How does a small helical protein hold on to a surface crowded with charged and polar groups? The site on this target, a DUF4287 domain-containing protein from a Solirubrobacterales bacterium, spans helices, strands and loops, and any polar group a binder covers there gives up water and needs compensation. Our binder is a 66-residue minibinder that meets the site with two helices and their connecting loop. All structures and binding outcomes here come from computation rather than experiment.

Target sequence: MSDFEPTLSSEKLVEATGRNWEQWLELLDQAGAIKRTHTEIARWLTDEQGVPGWWAQSITVGYERARGLREPGQRANGWSVTASKTIEVPVERAFEAFQRDSLLERWLPDTRLSLRTATAPVSARYDWGDGSTRLVVNFESLGPDRCRVALEHEKLPDAQIAERMQAWWRERVTALKDLLEQG

Starting binder: SRRERRYRRYVEKRAEVRRNKYAALAGYERRGIPDTDPEVQEMDDIANAQIDYLQELIEEVLAEED

In silico complex, binder last:
Amino acid sequence: MSDFEPTLSSEKLVEATGRNWEQWLELLDQAGAIKRTHTEIARWLTDEQGVPGWWAQSITVGYERARGLREPGQRANGWSVTASKTIEVPVERAFEAFQRDSLLERWLPDTRLSLRTATAPVSARYDWGDGSTRLVVNFESLGPDRCRVALEHEKLPDAQIAERMQAWWRERVTALKDLLEQG
Amino acid sequence: SRRERRYRRYVEKRAEVRRNKYAALAGYERRGIPDTDPEVQEMDDIANAQIDYLQELIEEVLAEED
Repeated sequence: MSDFEPTLSSEKLVEATGRNWEQWLELLDQAGAIKRTHTEIARWLTDEQGVPGWWAQSITVGYERARGLREPGQRANGWSVTASKTIEVPVERAFEAFQRDSLLERWLPDTRLSLRTATAPVSARYDWGDGSTRLVVNFESLGPDRCRVALEHEKLPDAQIAERMQAWWRERVTALKDLLEQG
Repeated sequence: SRRERRYRRYVEKRAEVRRNKYAALAGYERRGIPDTDPEVQEMDDIANAQIDYLQELIEEVLAEED
């Protein structure tokens, strides 16, 4: 049953928290974590066990995975996937590629994005298609001719759709990079 | 105020976690590690869990009465 093994090494976990994976899983079971929410488990780890925030989330996710409570990409409101790409253009050019329909059609064909909010050239949030899923895009300048584009597609309905969407986005952000760097 | 400082700290930490997530993804890309690799997926899951947790803390602060 507990065949899931986190990729984080037990050595780093022991150094950071004083316990290995087996010890944490047993302690959480004994504390009744199987019946608690993610937030309740994480808060107990920080407030009662003195675990630093990132490690508390690592342990909580690992516990949920080990007990069949969570799948990769799963969040409270559905699945999410992330794609990102470093592009050798100014950040404003990457932002424009999400704003101008003539550019969007070249790298993101047959899609509908409905803008909800934007803070140019830093971020934008969109309803995707019929609005049941959401696209969140973050842009970071890495210098005058270099940026990072990171997008998250949220509220996806299941793991199989999320897996296909992640593969599709991987191709799309590569196409975006190719488009922008050609000019 | 103390409530405003807590709010700002949570918002700033959430932004930091998001930046660290994207930097890690860029690092995996540079090393040729595909996004289907279990290590990449686990890092993404942990980062998202932390972001969602901080969002709940922000909502709790906003719901507090003075």

Each trial alters the reference, meaning the best design so far, and is judged against it.

Trial 1. Adding D45V and E60W to the binder should make binding weaker. Both changes remove acids from helix 2. D45 forms a salt bridge with target R65, rests against P72 and hydrogen-bonds to the G73 backbone, whereas valine touches only target V61. E60 pairs with target R43, while tryptophan simply lies against that arginine and T39. Nonpolar contact seems a poor exchange for these charge pairs, though we cannot divide the blame.

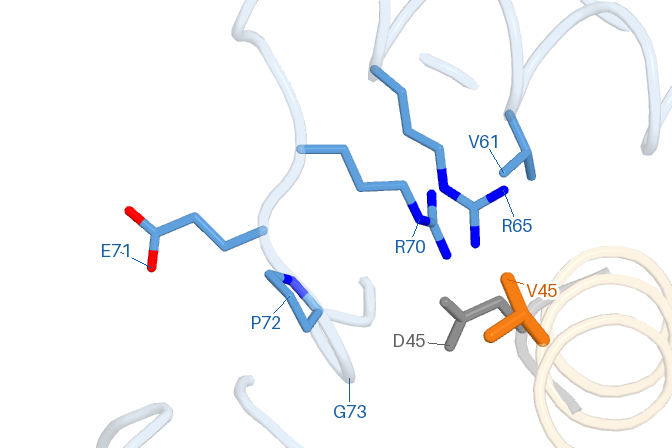
Binder D45V near target V61, R65, P72 and G73, with the old side chain gray, the new one orange and target residues blue. Throughout, dashed lines are the polar contacts of just the one model drawn; the text goes by what most predictions agree on, which may be fewer bonds.

Trial 2. With E42L and V61A, the binder is likely on par with the reference. On helix 2, E42 touches target P6 and hydrogen-bonds to T7; leucine leans on target R65 instead. Binder position 61 has no lasting contact either way. The binder also shifts, bringing its K13 and V17 against target W54, so new contacts may offset those lost.

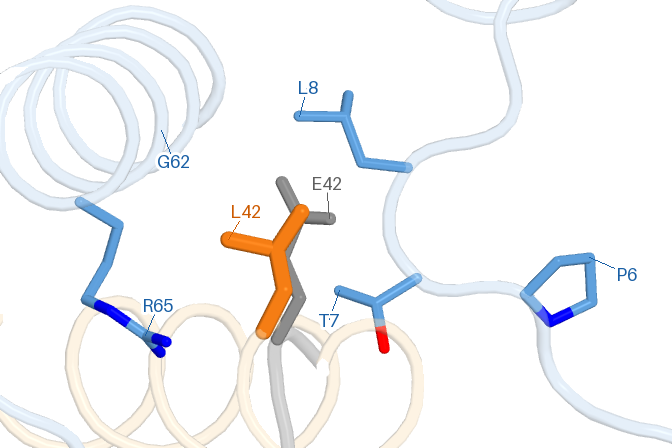
Binder E42L with target P6, T7 and R65.

Trial 3. For binding to the target, D52W is predicted to be detrimental. This helix 2 aspartate forms a salt bridge with target R75. Tryptophan can lie against the arginine but cannot balance its charge, a plausible reason for the decline. Binder K21 also loses its hold on target T82 and E152.

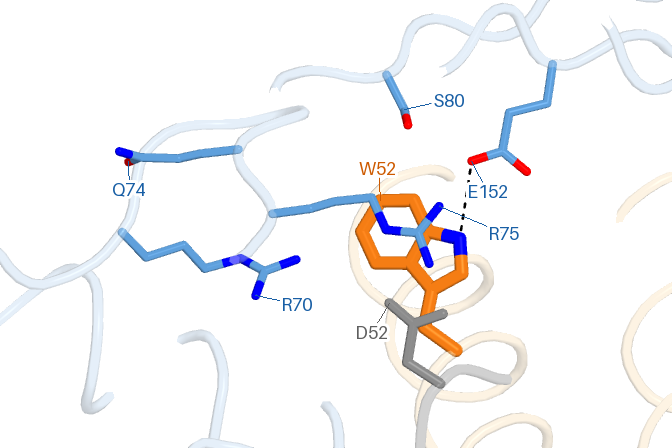
Binder D52W with target R75, S80 and E152.

Trial 4. Introducing Y22R should leave binding about the same. From helix 1, Y22 hydrogen-bonds to target N138 and E152 and touches A150, all on strands. Arginine keeps only a contact with N138, while binder E29 switches its salt bridge from target K85 to R148. The contacts do not explain why the loss is tolerated.

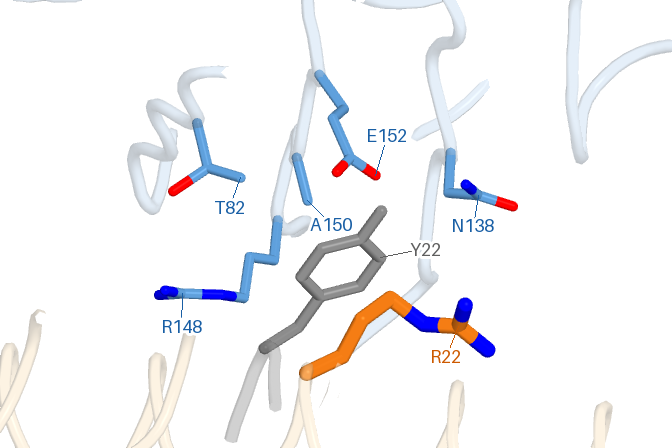
Binder Y22R with target N138, A150 and E152.

Trial 5. Q41R and D44V together give what is likely a better binder than the reference. On helix 2, Q41 has no regular partner, but the longer, positive arginine forms a salt bridge with target E163 and a hydrogen bond with Q166. Valine at 44 gives up a hydrogen bond to target T82 and only grazes it, while binder N48 gains one to target E152. The new charge pair is an appealing explanation, but neither change is tested alone. Both are carried forward in the new reference.

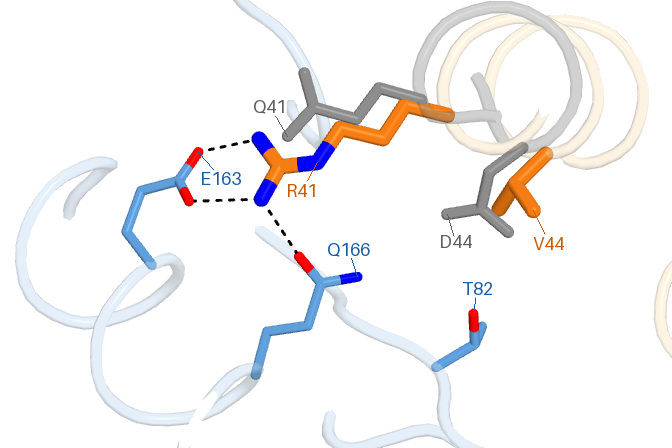
Binder Q41R and D44V with target T82, E163 and Q166.

Trial 6. The pair T36S and Y53F is expected to harm binding. Binder position 36, in the loop, only skims the target with either side chain. On helix 2, phenylalanine keeps the tyrosine's contacts with target T39, A42 and Q57 and adds R43. Binder R41 loses its hydrogen bond to target Q166, but the contacts at the changed positions offer no clear cause.

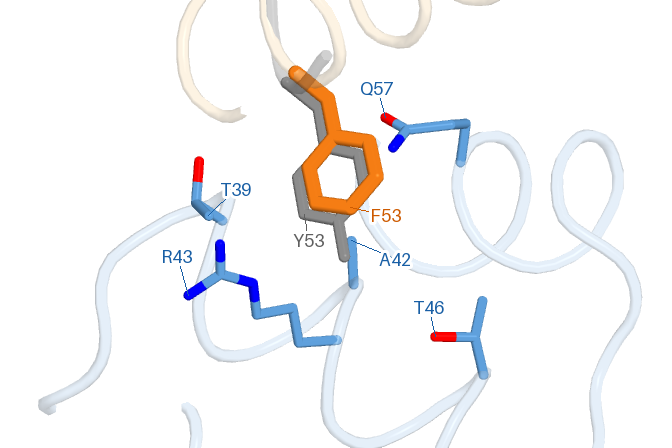
Binder Y53F with target T39, A42, R43 and Q57.

Trial 7. Adding K21R should make no real difference to binding. Either base on helix 1 forms a salt bridge with target E152, which may be why they are interchangeable. The arginine also comes close to the like charge of target R75, and binder Y22 finds new hydrogen-bond partners, with no evident net effect.

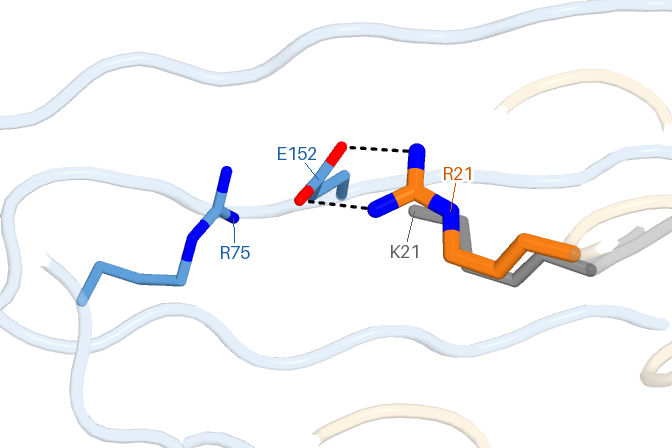
Binder K21R with target R75 and E152.

Trial 8. With Y53W and E60H, the design is likely a far poorer binder than the reference. Tryptophan leaves the tyrosine's place beside target T39 and A42 for G53 and W54, and histidine loses the salt bridge that E60 makes with target R43. The binder moves, and its I46 comes away from target W54 and Q57. The larger ring may not fit the original seat, although the missing acid could matter as much.

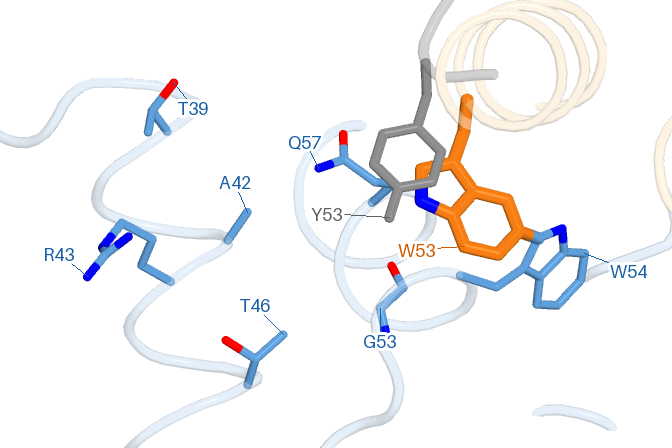
Binder Y53W with target T39, A42, G53, W54 and Q57.

Trial 9. For binding, T36H is predicted to be neutral. Threonine in the binder's loop merely brushes the target, whereas histidine rests against target R170 and hydrogen-bonds to it. Meanwhile binder R41 loses its hydrogen bond to target Q166, so gain and loss may cancel.

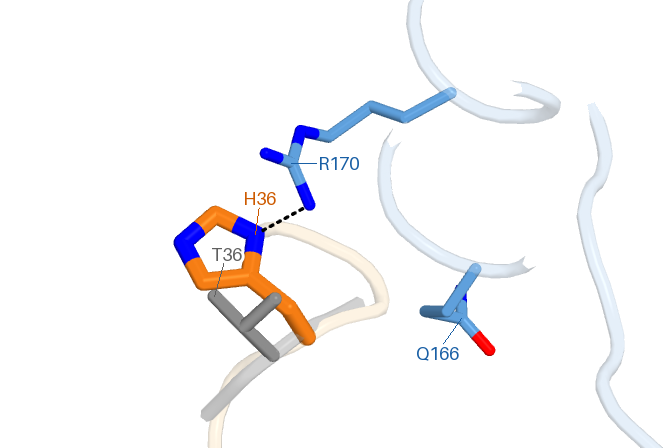
Binder T36H with target Q166 and R170.

Trial 10. Putting D52A into the binder should make binding much weaker. Alanine loses the salt bridge to target R75 and makes no lasting contact of its own. Gains at binder E29 and D35 do not make up the difference. Read this alongside trial 3: a large and a small uncharged replacement both fare worse, which suggests that the charge is what matters here.

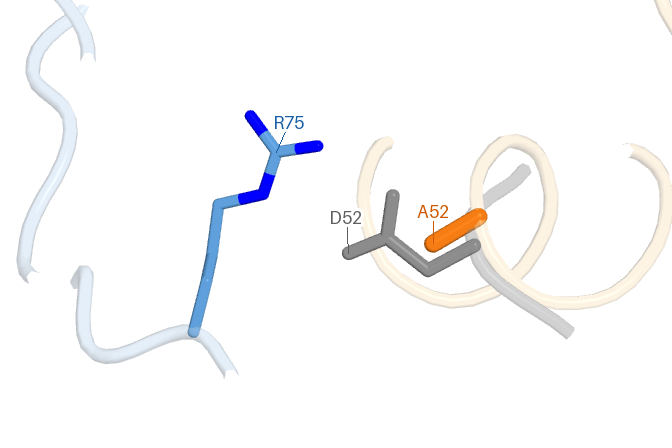
Binder D52A with target R75.

Trial 11. K21H and D35S yield what is likely a poorer binder than the reference. Histidine, shorter than lysine and mostly uncharged, loses the salt bridge to target E152. In the loop, serine gains a hydrogen bond to target Q166 as binder R41 loses its own. Since arginine is tolerated at 21, the missing positive charge is a reasonable suspect, but D35S cannot be cleared.

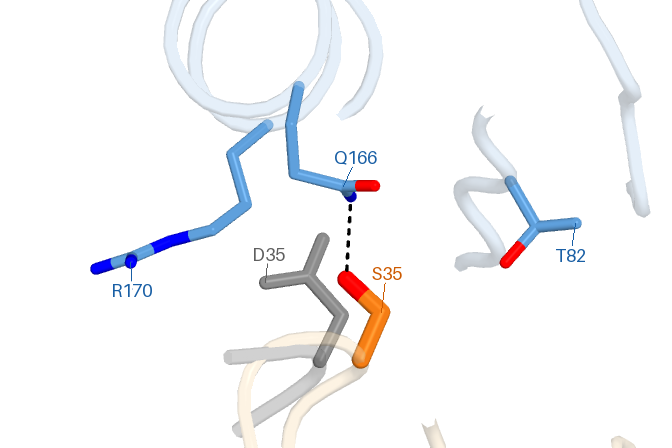
Binder D35S with target T82, Q166 and R170.

Trial 12. The computed effect of E39N on binding is neutral. Near the start of helix 2, asparagine turns a glancing contact with target T7 into a closer one with a hydrogen bond, while binder D45 slips off target P72. A new hydrogen bond often just replaces one to water, which may be the case here.

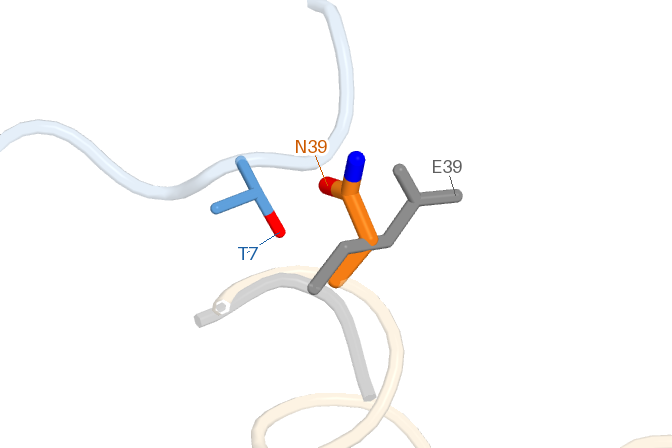
Binder E39N with target T7.

Trial 13. Adding P38I should leave binding essentially unchanged. Isoleucine, also early in helix 2, settles against target T7, which proline scarcely reaches. No other contacts change, and this extra touch is apparently too small to count.

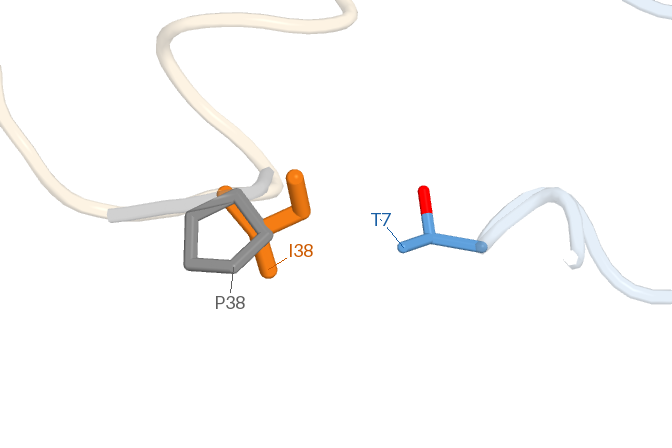
Binder P38I with target T7.

Trial 14. With Q50W, the design is likely a better binder than the reference. Glutamine in the middle of helix 2 lies against target Q57; tryptophan keeps that contact and extends over target G53 and W54. Glycine has no side chain, so it probably leaves room for a broad ring to bury nonpolar surface beside W54. Binder A47 loses its contact with that residue, apparently an affordable cost. Q50W joins the reference.

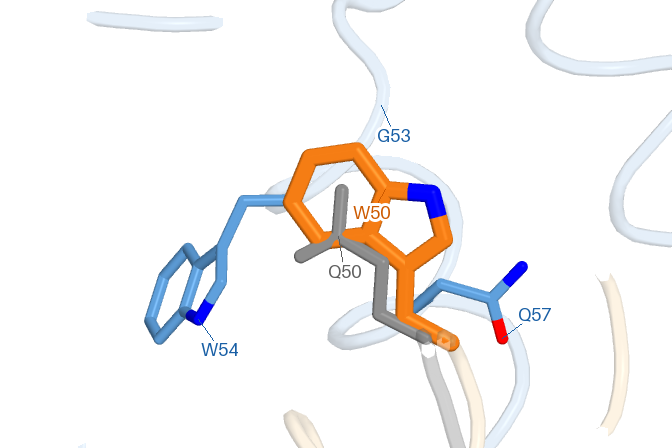
Binder Q50W with target G53, W54 and Q57.

Trial 15. For binding to the target, W50S is predicted to be detrimental. Serine loses target G53 and only brushes W54 and Q57. Binder A47 returns to target W54 and binder D45 pairs with target R65, yet these do not compensate, supporting the idea that the large ring's coverage is valuable.

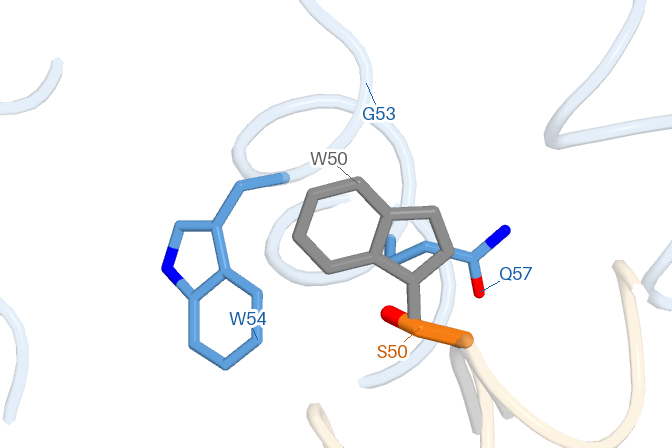
Binder W50S with target G53, W54 and Q57.

The best design overall is the one from trial 14, carrying Q41R, D44V and Q50W. It is predicted to bind far better than the starting design, and its interface is modelled with confidence.

Final binder: SRRERRYRRYVEKRAEVRRNKYAALAGYERRGIPDTDPEVREMVDIANAWIDYLQELIEEVLAEED

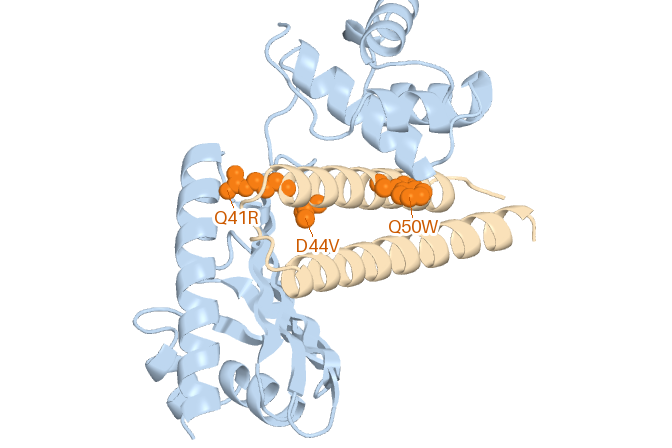
The whole final complex, with the target pale blue, the binder pale orange and the side chains that differ from the start as orange spheres.

The predictions favor a binder that answers this target's charges and covers the patch around its W54, chiefly through helix 2. The clearest preferences are an acid at binder position 52, facing target R75, and a large aromatic at 50, over target G53, W54 and Q57. Arginine at 41, reaching target E163 and Q166, is favored in combination with valine at 44. Paired changes suggest, less firmly, keeping acids at binder positions 45 and 60, tyrosine at 53, and lysine or arginine at 21 opposite target E152. Binder I46 also sits against the W54 patch, though it is never varied.

The changes tried at binder positions 22, 36, 38, 39 and 42 leave predicted binding about level, even when they add contacts. What the predictions discourage is trading the charged side chains at 21, 45, 52 and 60 for uncharged ones, shrinking position 50 to serine, or adding bulk indiscriminately: tryptophan helps at 50, but every design carrying it at 52, 53 or 60 is expected to bind more weakly than its reference.